# Fitting a minibinder to a DNA binding protein

The site on this DNA binding protein poses a problem of mixed chemistry. A nonpolar patch needs covering, a neighboring cluster of arginines needs to stay solvated or find partners, and a loop between them exposes backbone groups that give up water when buried. One 91-residue minibinder has to accommodate all three.

Target sequence: MLARLPNVHYGSHMTTKTVGELVSEAIATEDRSEAWVAEQVGMSPSTLRRRIRRGGDFTAPELMRIAHALHIAPVTLLPDEFLSRSA

Starting binder: MKEKANELLRKVLKILQLYVSGFSEEAKKEMKEAEKEMLDLKAEGELDEFEKVLAYVIIRSILSSEYDPEQIERAKEEIEAVKEYLKEVEQ

This is the structural model for those sequences.
């Protein structure tokens, strides 16, 4: 009977996706490929994938270029918990 | 006025310069303190959306980095981005 407490936050109001998850989802939502995005921002596809898998370890210019290539605001690629105080 | 956000980003800029100069562990320690300041400013409503992107991404990037030539080049890109921002807001 392990506690449910460790998992409660993940499904309710708290845990947001990582930058990497947000980037991966944005690429899919905009109907692009990782290879195309990597080309737009000047990195190899393997580097882009690695940074996505590691939680989105991008520089600010890289993230801004990704957002611009996808025609979205860069701030939407930050974890929701950081962007807004849900208050 | 964005005086508090500008002060944070000036600190981040100096920390980045320390990082690329070879003092990566010292830079990471100072970046942990900058992260605390960033969170305080966010809580006070002192960071706009662009400032959130710059500060959050740069601070997290350095704190999670391994010090190697690729990361040094990435830190140099961040330095230029912060300099460009500060030039625009301090005119």
């Amino acid at each position: 009977m392990l506690a449910r407490l460790p998992n409660v936050h993940y499904g309710s109001h708290m845990t947001t996706k990582t930058v990497g998850e947000l980037v991966s989802e944005a690429i899919a939502t905009e109907d692009r490929s990782e290879a195309w995005v990597a080309e737009q921002v000047g990195m190899s596809p393997s580097t882009l994938r690695r940074r996505i898998r590691r939680g989105g370890d991008f520089t600010a210019p890289e993230l801004m270029r990704i957002a611009h290539a996808l025609h979205i605001a860069p701030v939407t690629l930050l974890p929701d918990e950081f962007l807004s105080r849900s208050a | 006025m964005k005086e508090k956000a500008n002060e944070l980003l000036r600190k981040v800029l100096k920390i980045l310069q320390l990082y690329v100069s070879g003092f990566s562990e010292e830079a990471k320690k100072e970046m942990k303190e900058a992260e605390k300041e960033m969170l305080d400013l966010k809580a006070e409503g002192e960071l706009d959306e662009f400032e959130k992107v710059l500060a959050y991404v740069i601070i997290r990037s350095i704190l999670s980095s391994e010090y190697d030539p690729e990361q040094i080049e990435r830190a140099k890109e961040e330095i230029e981005a912060v300099k460009e921002y500060l030039k625009e807001v301090e005119q």

Structures and binding outcomes here are all computed, and none is measured. Each mutant is compared with the template, the best design so far. Replacements are always in the binder, and the target's residues are marked as such.

## The two ends of the interface

The first mutant combines Y56->E and E70->Y. Y56, on helix 3, lies against target L78, P79 and F82, while E70, on helix 4, forms salt bridges with target R50 and R51. It would seem from the prediction that the pair leaves affinity far lower. No reliable complex emerges. Putting charge on a nonpolar patch and removing it beside arginines could each be costly.

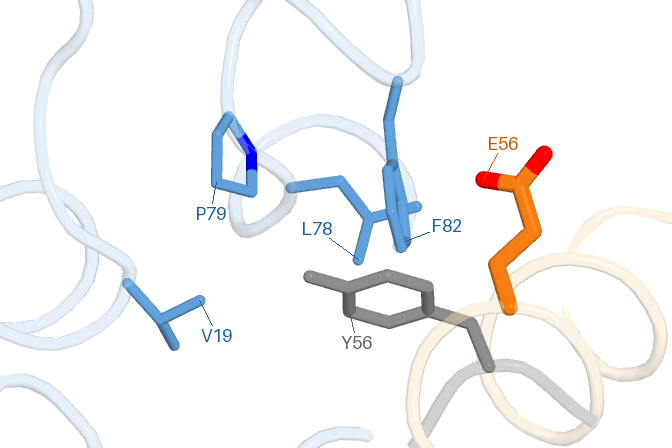
Y56->E near target V19, L78, P79 and F82, with the old side chain gray, the new one orange and the target's residues blue. Each close-up shows one of several predicted models, with close polar atoms joined by dashes; the discussion ignores those that don't recur across predictions.

Next come L54->G, E70->R and R74->Q. L54 touches target M64, E70 pairs with the arginines, and R74 bonds to target D57 and E62. Think of this set as a large downgrade to predicted binding. The binder again has no trustworthy placement. Glycine may weaken the helix, and R70 would face like charges.

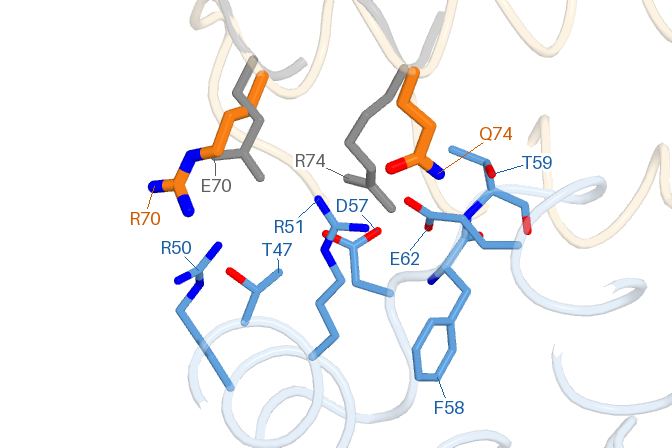
R74->Q and E70->R, overlaid on the template's pose, near target R50, R51, D57 and E62.

## Around target F82 and the T59 loop

M38->L alters a helix 2 residue that rests on target F82. Under this replacement, predicted affinity goes down. Leucine still touches that ring, so the contacts leave the loss unexplained, though flexible methionine may simply fit better.

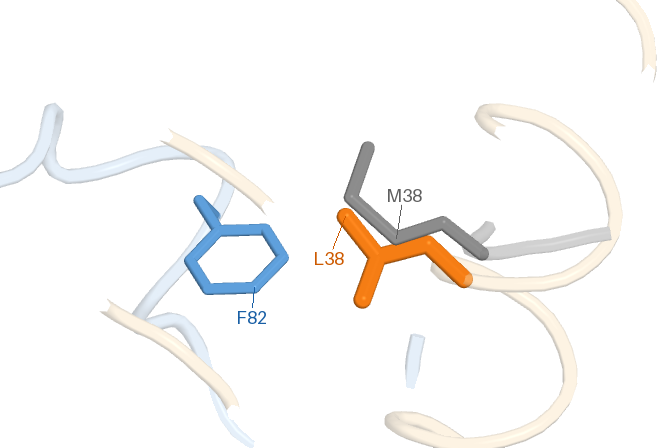
M38->L beside target F82.

E78->N changes a helix 4 residue that lies against target T59 and hydrogen bonds to the backbone of target A60. It would seem that this leaves predicted affinity higher. Asparagine keeps both interactions, and a neutral amide is probably cheaper to bury than a carboxylate. The template now carries N78.

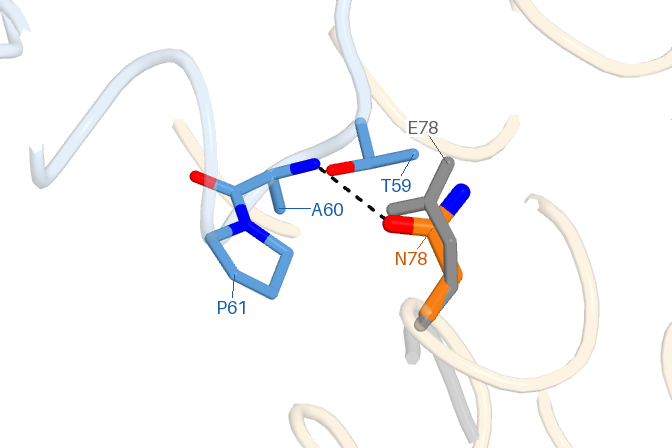
E78->N beside target T59, A60 and P61.

M38->F revisits the methionine on target F82. Think of it as a large downgrade to modelled binding. The rings touch, but binder K52 loses target F82 and binder I58 loses target A60. Like leucine, phenylalanine may adapt to this space less well than an unbranched chain.

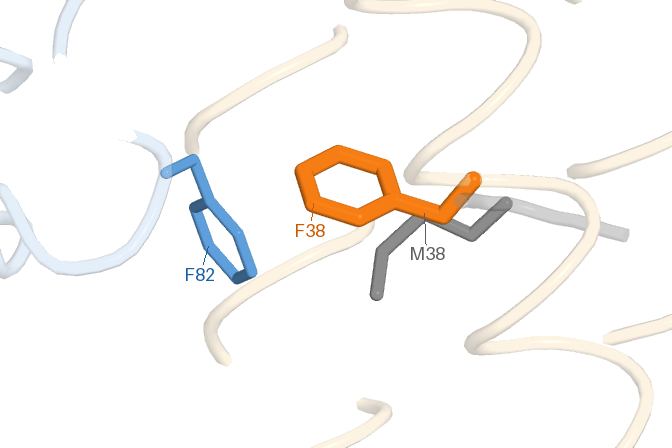
M38->F beside target F82.

The next mutant joins V57->N, Q71->K and R74->Q. V57 sits on target T59 and A60, Q71 has no stable partner, and R74 bridges to target E62. Under these replacements, predicted affinity drops steeply. N57 bonds to the backbone of target F58 and K71 pairs with target D57, but the E62 bridge disappears. The new polar contacts may not repay that loss and the removal of a nonpolar side chain.

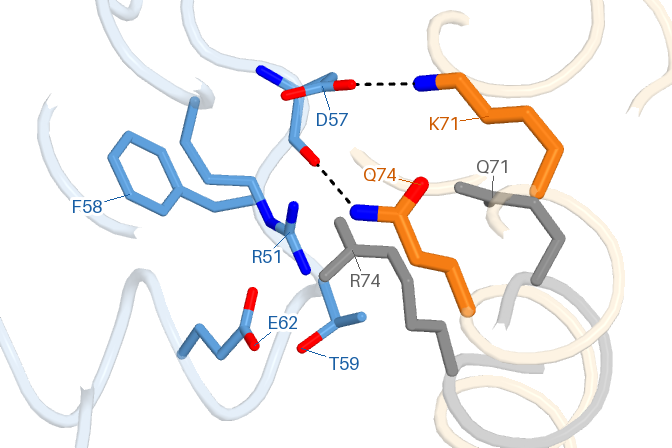
R74->Q and Q71->K near target R51, D57, T59 and E62.

E49->L, Y56->E and E77->V affect residues that touch, respectively, target V75, the patch around target F82, and target T59. It would seem that together they leave expected affinity far lower. No dependable pose results. Both mutants containing E56 behave this way, which suggests that the patch disfavors charge, although neither isolates it.

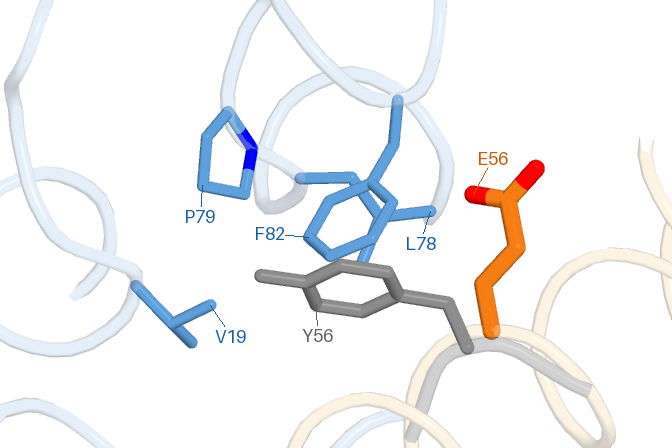
Y56->E near target V19, L78, P79 and F82.

## Helix 3 and its surroundings

Now consider F50->V, S61->N and R74->K. F50 rests on target M64, S61 has no regular contact, and R74 reaches target D57 and E62. Think of the trio as an upgrade to predicted binding. V50 only grazes target M64, N61 bonds to the backbone of target F58, and K74 forms its salt bridge with target D57. Binder E70 also gains target R54. Better polar pairing may be responsible, but no single replacement can take the credit. All three enter the template.

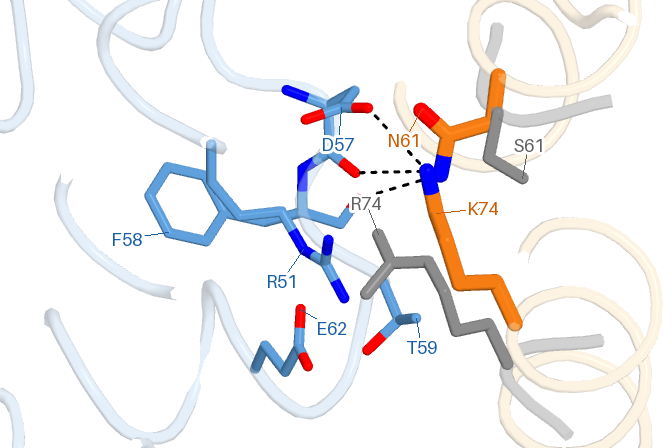
R74->K and S61->N near target R51, D57, F58, T59 and E62.

L54->F, V57->N and N61->F change the residues on target M64, on target T59 and A60, and on the backbone of target F58. Under this combination, modelled affinity falls sharply. F54 shifts to target A60, F61 finds no lasting partner, and N57 bonds to the loop's backbone. As before, those bonds may be poor compensation for making position 57 polar.

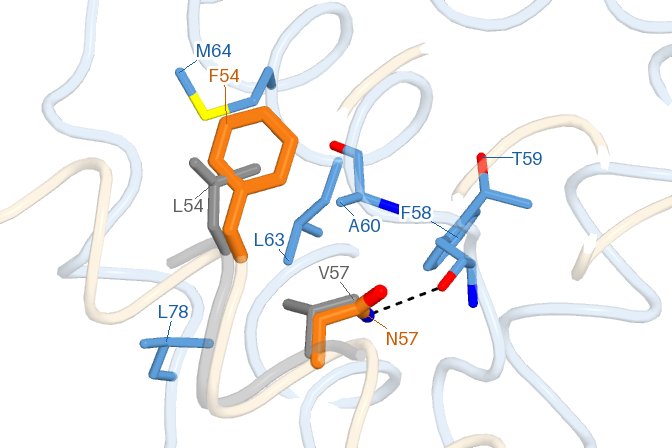
V57->N and L54->F near target F58, T59, A60 and M64.

E44->L alters a helix 2 residue with no consistent target contact. It would seem that this leaves predicted affinity about where it was. Leucine also stays clear of the target, which probably explains the indifference, although binder N61 loses its backbone bond. The template keeps E44.

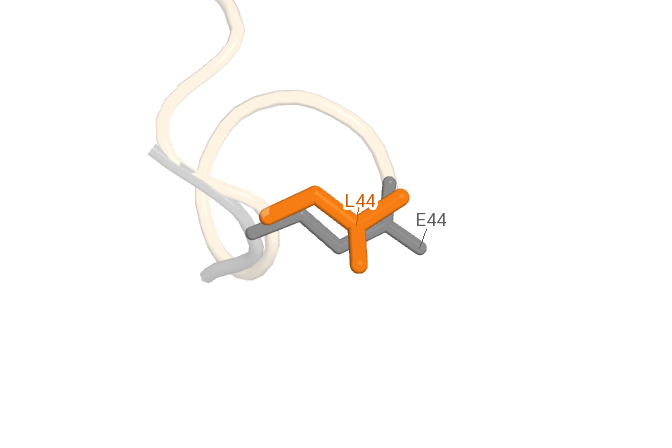
E44->L, with no target residue close enough to draw.

## The arginine cluster

E70->D and N78->M come together. E70 now pairs with target R50, R51 and R54, and N78 bonds to the backbone of target A60. Think of them as a major downgrade to expected binding. The complex cannot be modelled with confidence. Aspartate keeps the charge but may lack the reach, while methionine cannot reproduce the amide's hydrogen bonding.

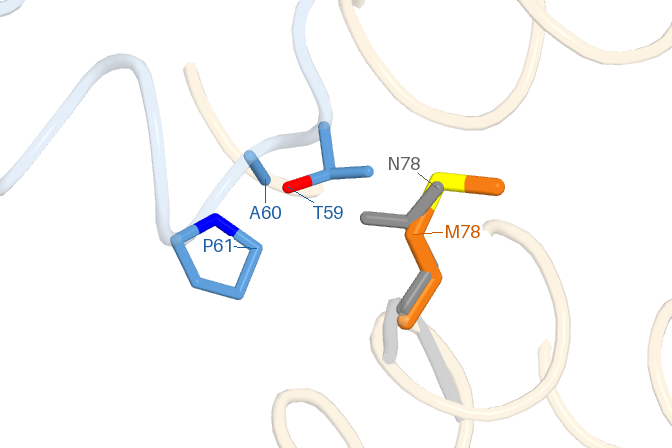
N78->M beside target T59, A60 and P61.

E70->L changes only the partner of those arginines. Under this replacement, predicted affinity goes down. Leucine makes no sustained target contact, so the lost salt bridges are the likely cause.

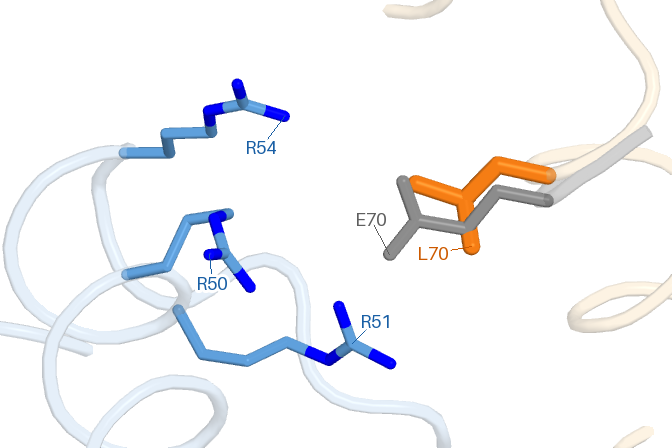
E70->L near target R50, R51 and R54.

## The nonpolar patch and its rim

The next mutant carries M38->L, V53->A and I58->F. In this template M38 has no steady contact, V53 nestles against target M64, P74 and V75, and I58 brushes target A60. It would seem that the set leaves predicted affinity far lower. No convincing pose appears. L38 is already unfavorable alone, and alanine may leave a cavity while phenylalanine crowds the interface.

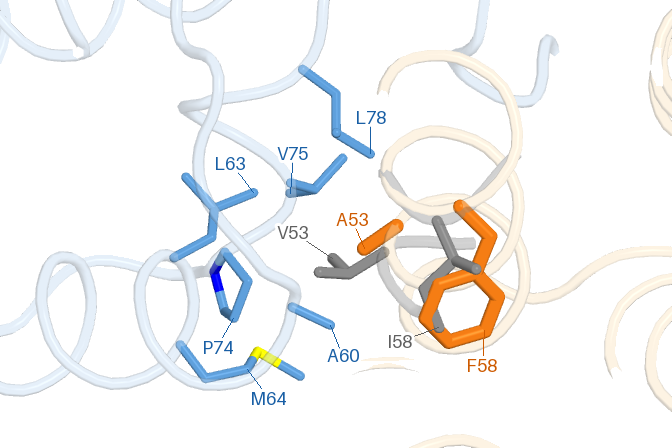
V53->A and I58->F near target A60, M64, P74 and V75.

E35->L, L39->E and Q71->K are more peripheral. E35 has no stable partner, L39 skims target R85, and Q71 skims target D57. Think of these as a large downgrade to computed binding. None of the new side chains holds a contact, binder E70 loses target R54, and binder D68 approaches the like charge of target D57. Those indirect shifts may contribute, but hardly explain so large a loss.

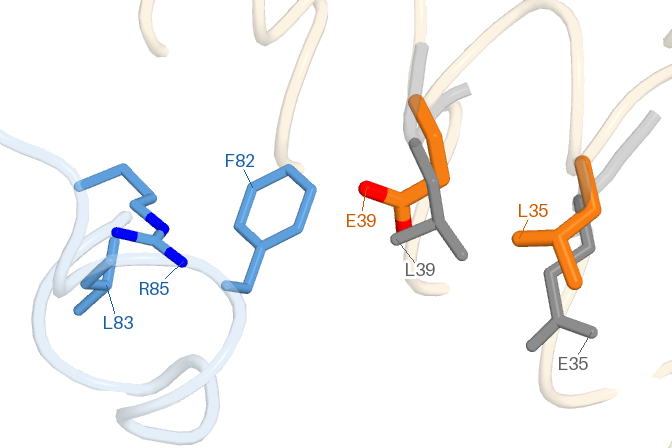
L39->E and E35->L near target F82, L83 and R85.

E49->I changes a helix 3 residue lying against target V75. Under it, predicted affinity goes down steeply. Isoleucine touches target P74 and V75, but binder V53 loses V75. A more hydrophobic side chain at the rim may disturb the packing next door.

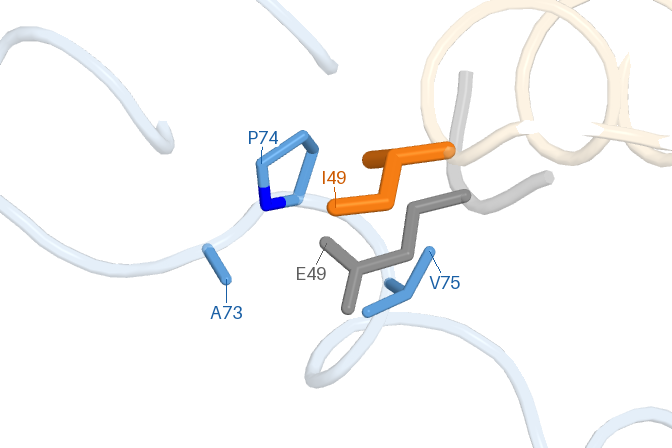
E49->I beside target A73, P74 and V75.

## Across helices 3 and 4

L54->Y, K74->H and E77->L alter the contact with target M64, the salt bridge to target D57 and a hydrogen bond to target T59. It would seem that they leave modelled affinity far lower. Y54 moves to target A60, as F54 does. H74 hydrogen bonds to target R51 but forms no salt bridge, and L77 touches target T59 without bonding. Lost polar pairing and an ill-fitting ring are both plausible causes.

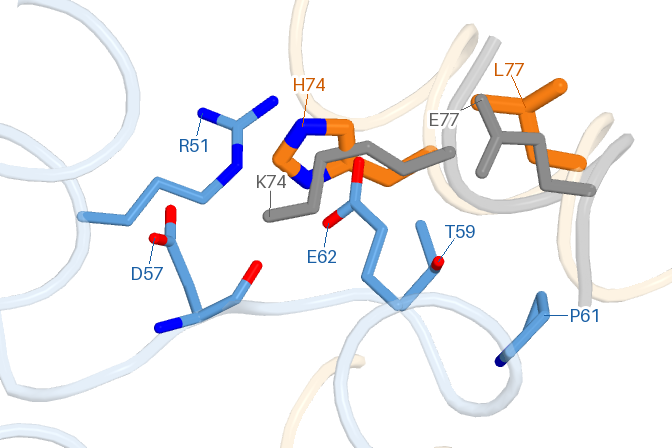
K74->H and E77->L near target R51, D57, T59 and E62.

E49->Y, V50->R and N78->Y enlarge residues beside target V75, M64 and A60, respectively. Think of this as a severe downgrade to predicted binding. No credible binding arrangement is found. Crowding, or a charge beside the nonpolar patch, could be responsible.

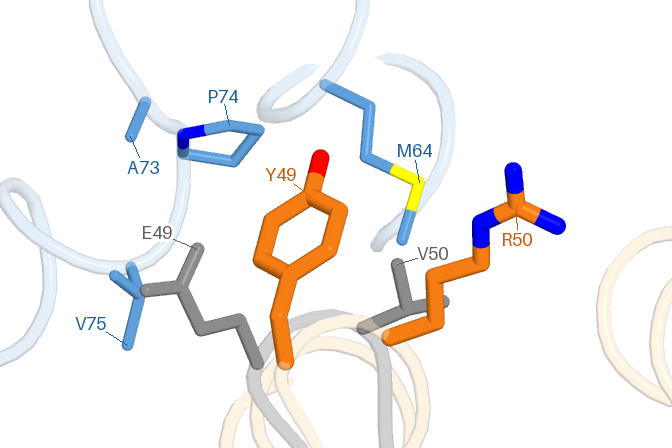
E49->Y and V50->R, overlaid on the template's pose, near target M64, P74 and V75.

E49->L and E70->Q remove the acids at target V75 and at the arginine cluster. Under this pair, expected affinity falls sharply. L49 still touches V75, while Q70 scarcely contacts the arginines. A neutral amide cannot form salt bridges, and the isoleucine result suggests that position 49 adds to the cost.

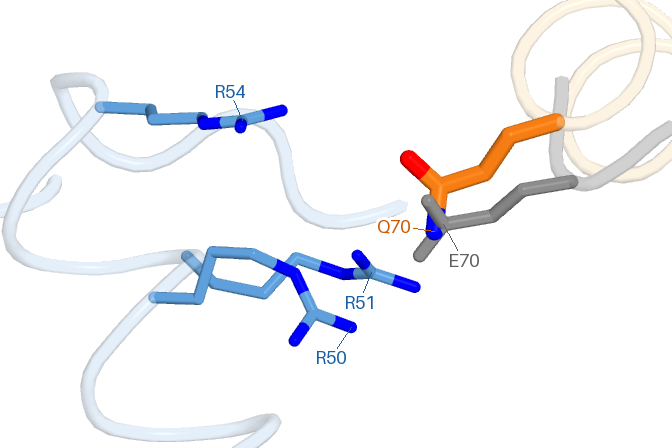
E70->Q near target R50, R51 and R54.

V57->M and I72->V pair a residue on target T59 and A60 with one that has no regular target contact. It would seem that they leave predicted affinity higher. M57 reaches target V19, F58, A60, L63 and L78, while V72 stays out of contact. Filling that nonpolar pocket is the likely benefit, though the methionine is not tested alone. Both replacements are kept.

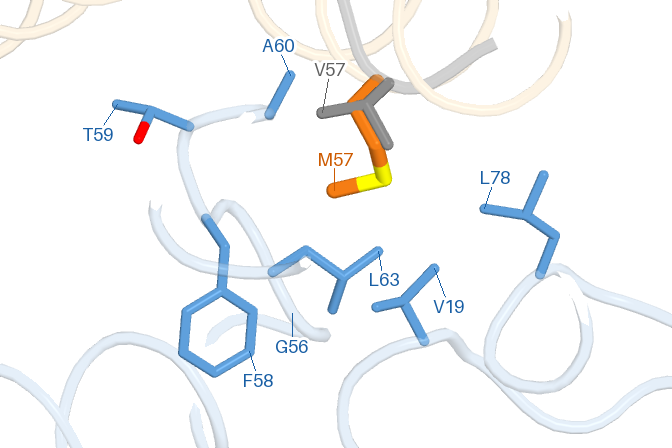
V57->M among target V19, F58, A60, L63 and L78.

## What the predictions favor

The best design carries F50->V, V57->M, S61->N, I72->V, R74->K and E78->N. It has a confidently modelled interface and is predicted to bind far better than the starting design.

Final binder: MKEKANELLRKVLKILQLYVSGFSEEAKKEMKEAEKEMLDLKAEGELDEVEKVLAYMIIRNILSSEYDPEQVEKAKENIEAVKEYLKEVEQ

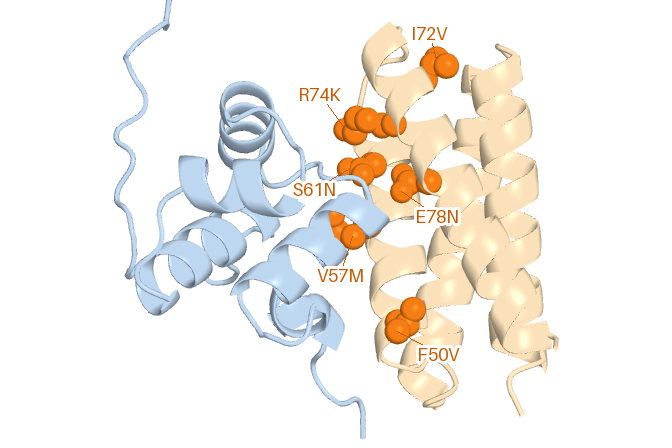
The final complex, with the target pale blue, the binder pale orange and side chains that differ from the start as orange spheres.

On the target's nonpolar patch, the predictions favor a closely fitted set of binder side chains: V53 and L54 at target M64, Y56 and flexible M38 at target F82, and a long nonpolar residue at 57 reaching toward target V19 and L63. Along the target's loop, they favor neutral amides at binder positions 61 and 78 to bond with the backbone. The charged region suits binder E70 facing the arginines and K74 paired with target D57, although N61, K74 and M57 are supported only in combination with other replacements.

The predictions argue against neutralizing binder E70, swapping M38 for leucine or phenylalanine, and making E49 hydrophobic. With less certainty, they also discourage charge at 56, asparagine at 57, rings at 54 and bulky residues at 78.